# A nanobody and its target, side chain by side chain

Our target is a secretion system C-terminal sorting domain-containing protein from Ignavibacteria.

The target sequence: MQNYPNPFNPITTIKYSIAKPELVTLKVYDILGSEIATLINEIKTSGNYEVSFNASNLASGMYLYKLTAGNYTKVRKMILMK

The starting nanobody, numbered sequentially along its chain: QWQLVESGGGLVQAGGSLRLSCTASGRIPSNILFGWYRQTAGNEREWVAYITSNGNTLYADSVKGRFTISRDNAKNTVYLQMNSLKPEDTAVYYCAADETYEDGNVYFSEYESWGQGTPVTVSS

Backbone model:
């Protein structure tokens, strides 16, 4: 699954699962807490989903994504290395 | 999982240098990113530097050009060479190990572990 630097780089896939219909948000932040992007902001039914995140215009550094669905919240650190 | 032990902290005058070491015990996966953080009293830990398993490095703007991270895989040890130290660099320095999943140029942190910290004081 690894490849050499992609000329459309960097594009990555964030996978998530929804157990019941919920408003789902997925937002990306820098380490200072500034919102960089909103990737998802819509009601999703139950299922397994993916969303592509294109970080080509971001500097190398540390970022977070935050997924919310109802009362569920997941925060995950992402390290971008160009 | 694995344990991290930092050493090399101490008291140094401004403009001086210190070399911190962090030795990992136990089995080290190939996808480990090592890093250094620092913390002053009453504040959150501040990221300082990372080094990937492939040897790529990343630095916070506040230390770029003054600090160098390196690793010795034979000793399971990562180093932070700190030059041109300033009083603002006074902190407890923590080694961190991040087990990650890589997709493209992005590393997703799955599990992060920390050492106990080594204090560094830079006097004026």
């Amino acid at each position: 699954m690894q490849n050499y630097p992609n000329p459309f780089n960097p594009i990555t896939t964030i996978k998530y699962s929804i157990a019941k219909p919920e408003l789902v948000t997925l937002k990306v932040y820098d380490i200072l807490g500034s919102e960089i992007a909103t990737l998802i902001n819509e009601i999703k039914t139950s299922g397994n989903y993916e969303v592509s995140f294109n970080a080509s215009n971001l500097a190398s550094g540390m970022y977070l994504y935050k997924l919310t669905a109802g009362n569920y919240t997941k925060v995950r650190k992402m390290i971008l290395m160009k | 999982q694995w344990q991290l032990v930092e050493s090399g902290g101490g008291l140094v005058q401004a403009g001086g240098s210190l070399r911190l070491s962090c030795t990992a015990s136990g089995r080290i996966p190939s996808n480990i990113l090592f890093g250094w953080y620092r913390q002053t009293a009453g504040n959150e830990r501040e990221w300082v530097a990372y080094i990937t398993s492939n040897g790529n490095t990343l630095y916070a703007d506040s230390v770029k050009g003054r600090f160098t991270i390196s690793r010795d895989n034979a000793k399971n040890t990562v180093y932070l060479q700190m030059n041109s130290l300033k009083p603002e660099d006074t902190a407890v320095y923590y080694c961190a190990a991040d087990e990650t999943y890589e997709d493209g140029n992005v590393y997703f942190s799955e599990y992060e572990s920390w050492g106990q910290g080594t204090p560094v004081t830079v006097s004026s």

All the structures and effects on binding we discuss come from computational prediction, not laboratory measurement.

## Around the target's Lys77

In the first round, we change the binder's Glu112 to Tyr. What this does to predicted binding is weaken it greatly. Glu112, in the CDR3 loop, forms a salt bridge with the target's Lys77. Tyrosine is neutral and bulkier, so losing that charge pair is a plausible cause, although the variant cannot be placed reliably on the target. The starting design remains our parent, the best design so far and the one we build on.

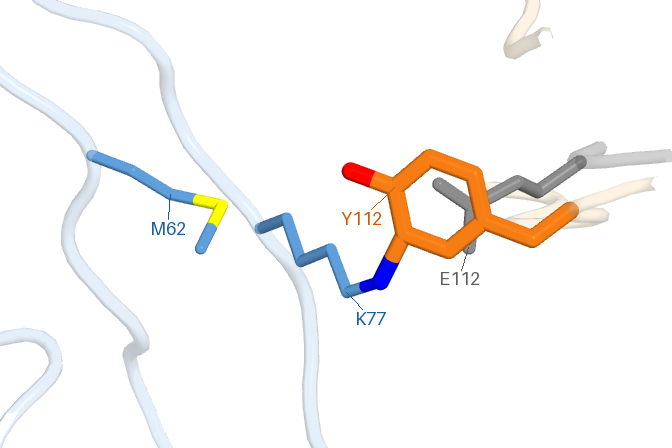
Glu112 to Tyr near the target's Met62 and Lys77, with the old side chain gray, the new one orange and target residues blue. These views use one predicted model apiece and draw its polar contacts as dashes; the text goes by what most predictions agree on, which may be fewer bonds.

Next come two replacements, Tyr50 to Lys in CDR2 and Asp98 to Asn in CDR3. The prediction is a large step down from the parent, which we keep. Tyr50 hydrogen-bonds to the target's Lys77 and rests against its Ile79, while Asp98 forms a salt bridge with that same lysine. The variant gives no dependable binding geometry. We can suspect that adding a positive charge and removing a negative one beside a lysine is unfavorable, but we cannot separate the two effects.

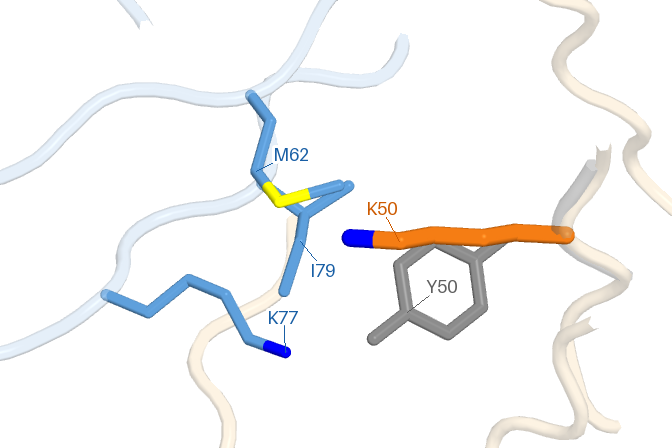
Tyr50 to Lys, laid onto the parent's pose beside the target's Met62, Lys77 and Ile79.

Now take Gly104 to Ala with Ser109 to Val, both in CDR3. Relative to the parent, modelled binding improves. Gly104 has no consistent partner, whereas alanine touches the target's Asn9 and Thr12. Val109, like the serine, makes backbone hydrogen bonds to the target's Arg76 and Lys77 and lies against that lysine. Valine favors a strand shape and alanine is less flexible than glycine, so either might steady the loop. The gain comes even though Tyr50 and Asp98 lose their bonds to the target's Lys77, and Asn105 loses a hydrogen bond to its Met81. We carry both replacements forward.

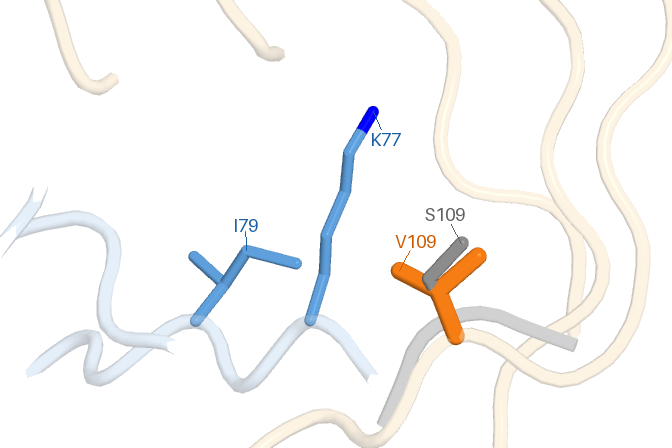
Ser109 to Val beside the target's Lys77 and Ile79.

## CDR2 and the target's C-terminus

We move to CDR2 and change Leu58 to Phe. On this prediction, binding would be far weaker, so leucine stays. It nestles against the target's Ser60, Gly61 and Met81. A rigid aromatic ring may fit that spot poorly, though without a trustworthy placement of the variant, this is only an inference.

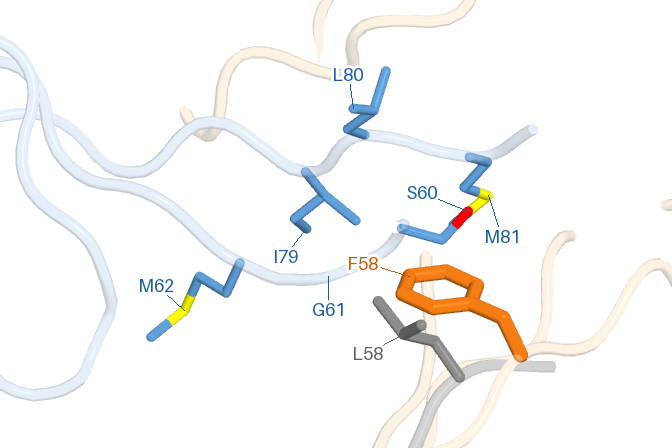
Leu58 to Phe among the target's Ser60, Gly61, Met62 and Met81.

Nearby, we change Asn56 to Arg. With this replacement, binding is expected to strengthen. Asparagine only grazes the target's Met81. Arginine lies against it and hydrogen-bonds to the backbone of both Met81 and Lys82, at the end of the target chain. The longer side chain probably brings hydrogen-bond donors within reach. The binder's Val109 loses its backbone bond to the target's Arg76 in this model, but Arg56 joins the parent.

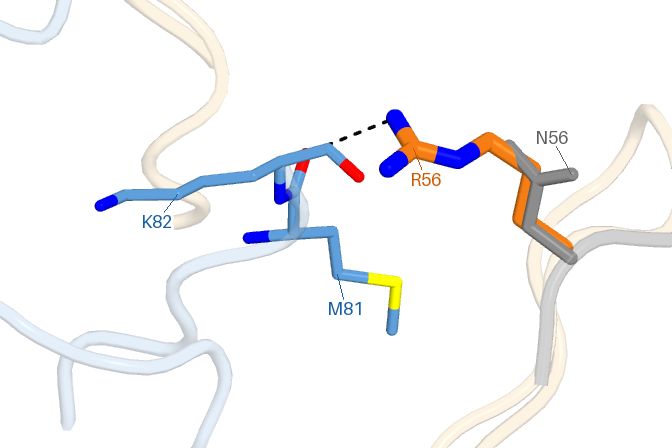
Asn56 to Arg beside the target's Met81 and Lys82.

## The strand carrying the target's Met78 and Ile79

Back in CDR3, we change Val106 to Ile. This leaves predicted binding about as it is. Valine contacts the target's Thr12 and Met78, and isoleucine additionally reaches its Phe53. Meanwhile, the binder's Asp103 loses hydrogen bonds to the target's Thr12 and Thr13, and Ala104 slips off that Thr12. The gain and losses may cancel, and we keep valine.

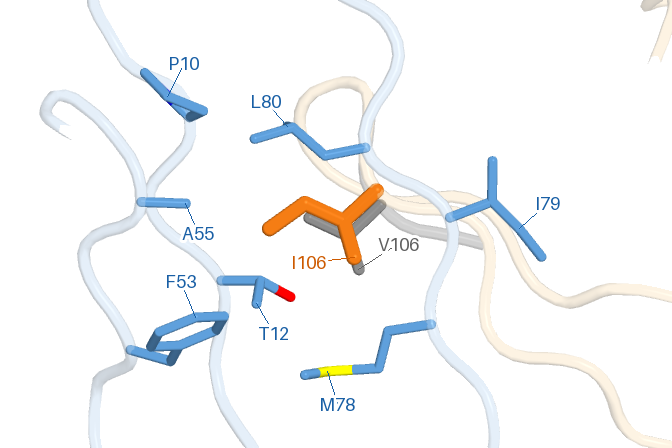
Val106 to Ile, with target residues including Thr12, Phe53 and Met78.

The next round changes Asp98 to Tyr. The computed result is an improvement on the parent. By now the aspartate has no stable target contact, while tyrosine lies against the target's Met62 and Ile79. An aromatic ring plausibly suits these nonpolar side chains better than a carboxylate does. The binder's Val109 also gains contact with that Ile79. In exchange, framework Tyr37 loses its hydrogen bond to the target's Lys77, and the binder's Trp47 and Tyr50 come away from the target's Met62. We carry Tyr98 forward.

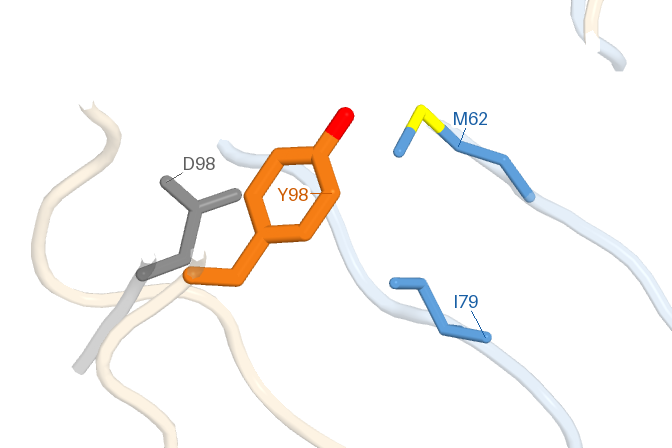
Asp98 to Tyr beside the target's Met62 and Ile79.

We now pair Val106 to Leu with Val109 to Gln. Relative to the parent, predicted binding deteriorates sharply, and we keep neither. Val106 sits against the target's Thr12 and Met78. Val109 covers its Lys77 and Ile79, with backbone bonds to its Lys77 and, once again, Arg76. Both replacements remove branching next to the backbone, which could loosen the strand pairing. The variant's position is too uncertain to check that idea.

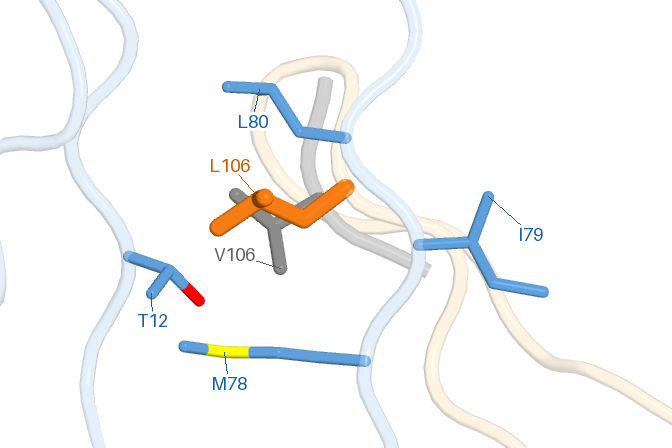
Val106 to Leu near the target's Thr12, Met78, Ile79 and Leu80.

Consider Leu33 to Ser, in CDR1, together with Ala104 to Gly. On this prediction, the pair would make binding much weaker. Serine gives up leucine's contact with the target's Ile79, and glycine leaves its Thr12, merely brushing its Pro5 and Asn9. The binder's Tyr98 also loses its nonpolar contacts and Arg56 a hydrogen bond, although Tyr37, Trp47 and Leu58 regain earlier contacts. Lost nonpolar packing is a likely cause, at either position or both. The parent stands.

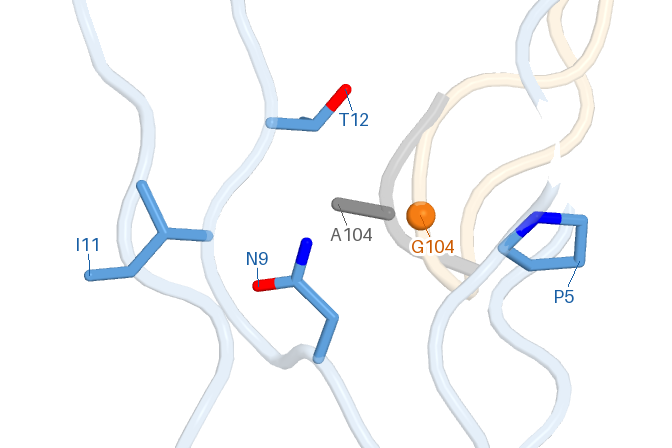
Ala104 to Gly near the target's Pro5, Asn9, Ile11 and Thr12.

In CDR2, we try Tyr50 to His with Thr57 to Ile. When these are applied, binding is expected to weaken, so we take neither. Histidine keeps tyrosine's contact with the target's Ile79 and adds its Met81, while position 57 hardly reaches that methionine with either side chain. The contacts do not explain this decline.

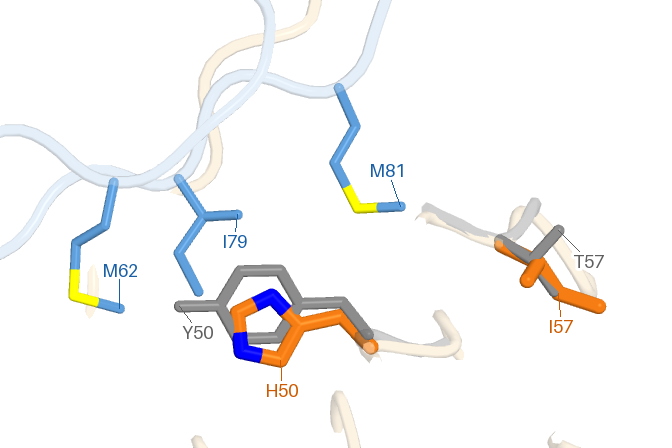
Tyr50 to His and Thr57 to Ile near the target's Met62, Ile79 and Met81.

## CDR3 at the target's Thr12 and Thr13

Here we change Asp103 to Asn. What this does to modelled binding is leave it essentially unchanged. Asparagine preserves the hydrogen bonds to the target's Thr12 and loses the bond to the backbone of its Thr13. Apparently neither that bond nor the negative charge is essential when the side chain keeps its size and polarity. The parent retains aspartate.

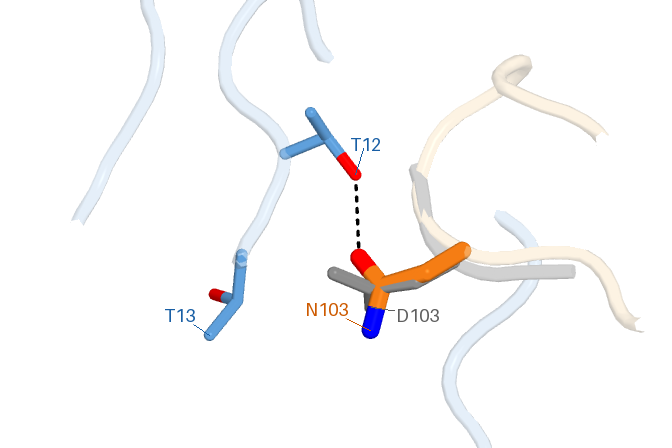
Asp103 to Asn beside the target's Thr12 and Thr13.

Then we combine Tyr50 to Leu with Asp103 to Glu. The prediction is a major regression from the parent, which we keep. Leucine still touches the target's Ile79. Glutamate leans on the target's Asn3 and Thr13, but of aspartate's hydrogen bonds it keeps only the backbone one to the target's Thr12. The binder's Leu33 and Phe108 lose contact with that Ile79 and Thr12, respectively. The longer acid, the missing ring or both may disturb how the binder sits.

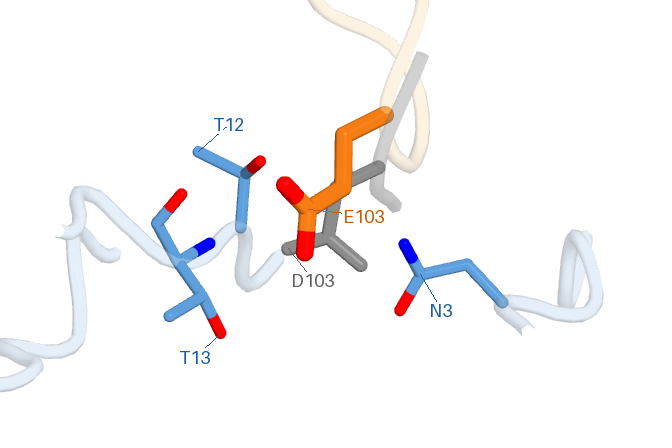
Asp103 to Glu near the target's Asn3, Thr12 and Thr13.

## The target's Met62 and Ile79 patch

This round brings Tyr50 to Asp and Thr57 to Met. Compared with the parent, computed binding falls steeply, and both are dropped. Aspartate scarcely reaches the target's Met62 and Ile79, and position 57 still only skims its Met81. The binder's Tyr98 and Val109 lose their hold on the patch, though Leu58 gains contact with the target's Gly61. A charge beside nonpolar surface is a reasonable suspect, but the pair does not isolate it.

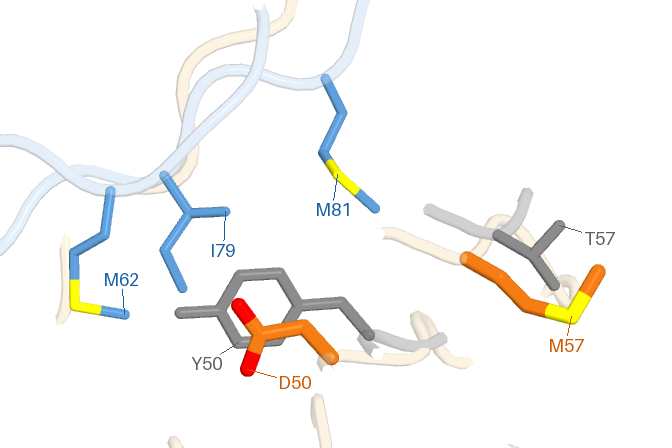
Tyr50 to Asp and Thr57 to Met near the target's Met62, Ile79 and Met81.

Now we change Tyr98 to Trp. On this prediction, binding would be weaker. Both rings contact the target's Met62 and Ile79, so the differences lie elsewhere. The binder's Tyr50 gains contact with the target's Met81, but Arg56 loses its bond to the target's Lys82, and Phe108 leaves the target's Thr12. Perhaps the larger ring nudges the binder out of position. Tyrosine stays.

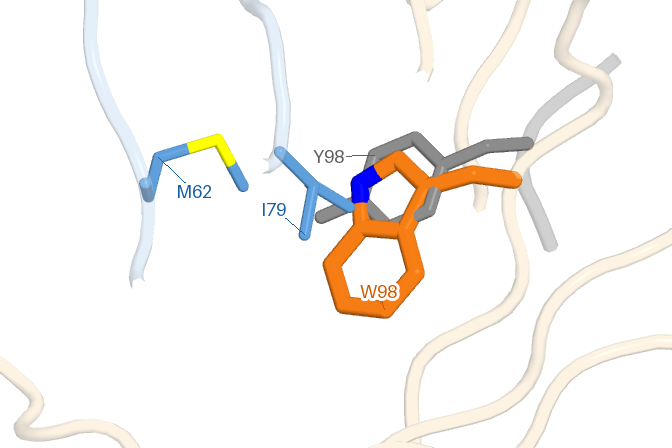
Tyr98 to Trp beside the target's Met62 and Ile79.

## Around the target's Met81 and Asn9

Next is Asn105 to Gly, in CDR3. When it is applied, predicted binding stays about level. This position pairs backbone to backbone with the target's Met81, and glycine makes the same hydrogen bond. That suggests the side chain contributes little here. The parent keeps asparagine.

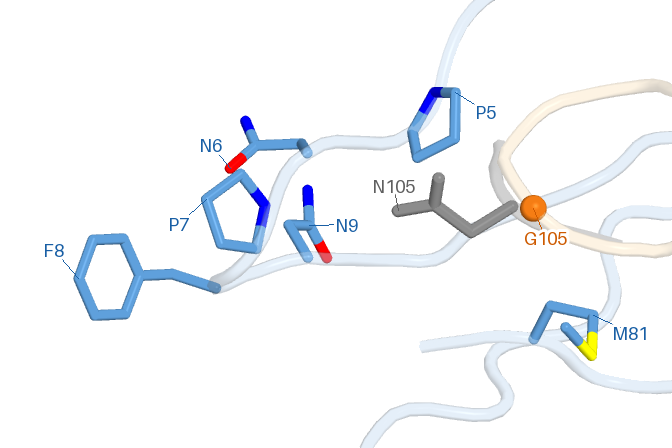
Asn105 to Gly near the target's Met81 and its stretch from Pro5 to Asn9.

We return to CDR2 with Arg56 to Gln. This leaves computed binding much as it was. Glutamine reproduces arginine's hydrogen bonds to the backbone of the target's Met81 and Lys82, and its contact with the methionine, which the binder's Tyr50 now touches too. Recalling the shorter asparagine, we can infer that reach and hydrogen bonding matter more than charge. Arginine remains in the parent.

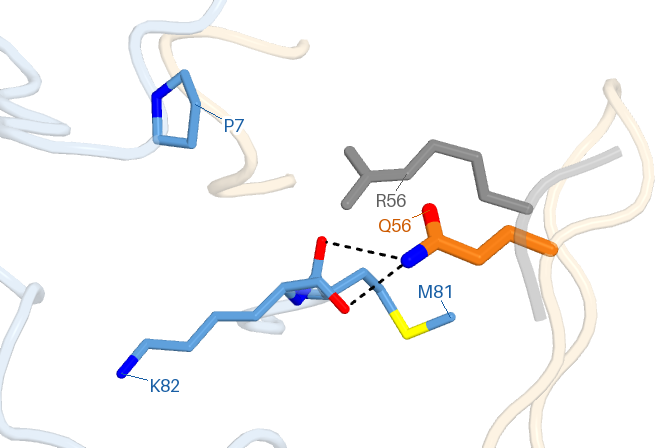
Arg56 to Gln beside the target's Pro7, Met81 and Lys82.

Leu58 to Phe comes up again, now on the current parent. The modelled result is a severe regression, and leucine stays. This time we can inspect the contacts: phenylalanine keeps the target's Ser60 and Met81 and adds its Lys82. The binder's Tyr50 gains contact with that Met81, while Phe108 loses the target's Thr12. These shifts hardly explain so large a drop, but the same outcome on two parents suggests the ring fits poorly.

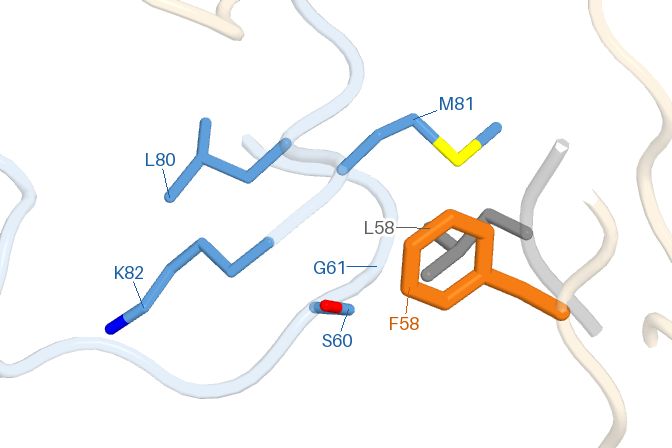
Leu58 to Phe among the target's Ser60, Gly61, Leu80, Met81 and Lys82.

We then combine Tyr98 to Asp with Ala104 to Gly. Relative to the parent, predicted binding deteriorates greatly. Aspartate lets go of the target's Met62 and Ile79, and glycine trades contact with its Thr12 for a glancing touch on its Asn9. The binder's Val109 also leaves that Ile79. Earlier contacts from the binder's Tyr37, Trp47 and Leu58 return, apparently without compensating. Tyr98 was favored when introduced alone, so its loss probably contributes, but glycine's share is unknown. We keep neither replacement.

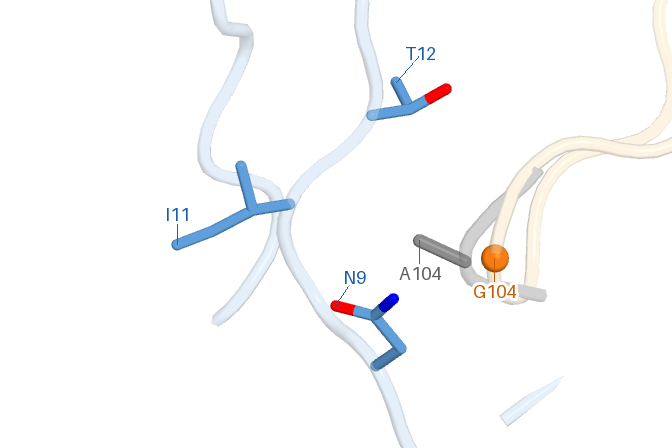
Ala104 to Gly near the target's Asn9, Ile11 and Thr12.

## The whole interface

The best design in this series carries Asn56 to Arg, Asp98 to Tyr, Gly104 to Ala and Ser109 to Val. It is predicted to bind far better than the start, and its interface is modelled with confidence.

Its sequence: QWQLVESGGGLVQAGGSLRLSCTASGRIPSNILFGWYRQTAGNEREWVAYITSNGRTLYADSVKGRFTISRDNAKNTVYLQMNSLKPEDTAVYYCAAYETYEDANVYFVEYESWGQGTPVTVSS

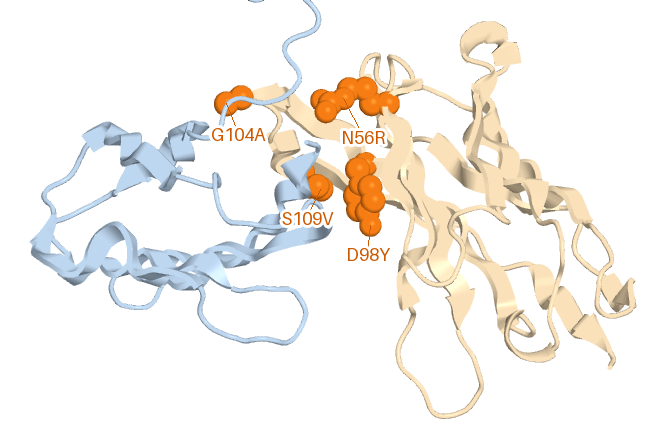
The final complex, with the target pale blue, the binder pale orange and side chains that differ from the start as orange spheres.

So what does this target want? The predictions favor a CDR3 that pairs with the target's last strand, with binder positions 105, 107 and 109 bonding backbone to backbone with the target's Met81, Ile79 and Lys77. Along that stretch they favor valine or isoleucine at 106, and Ala104 with Val109, whose benefit we see only as a pair. The binder's Phe108, never varied, spans the target's Thr12, Ile14, Tyr65 and Met78.

They also favor nonpolar cover for the target's Ile79 and Met62, supplied collectively by the binder's Leu33, Tyr50 and Tyr98. At 98, tyrosine outranks both aspartate and tryptophan. Every replacement at 33 or 50 fares worse, though always alongside another change.

For polar contacts, the predictions favor a long hydrogen-bond donor at binder position 56, arginine or glutamine, a short aspartate or asparagine at 103, and glutamate at 112 facing the target's Lys77. They argue against phenylalanine at 58 and tyrosine at 112. Less certainly, since the evidence comes from paired replacements, they also argue against a charge at 50, glycine at 104, and giving up both valines at 106 and 109.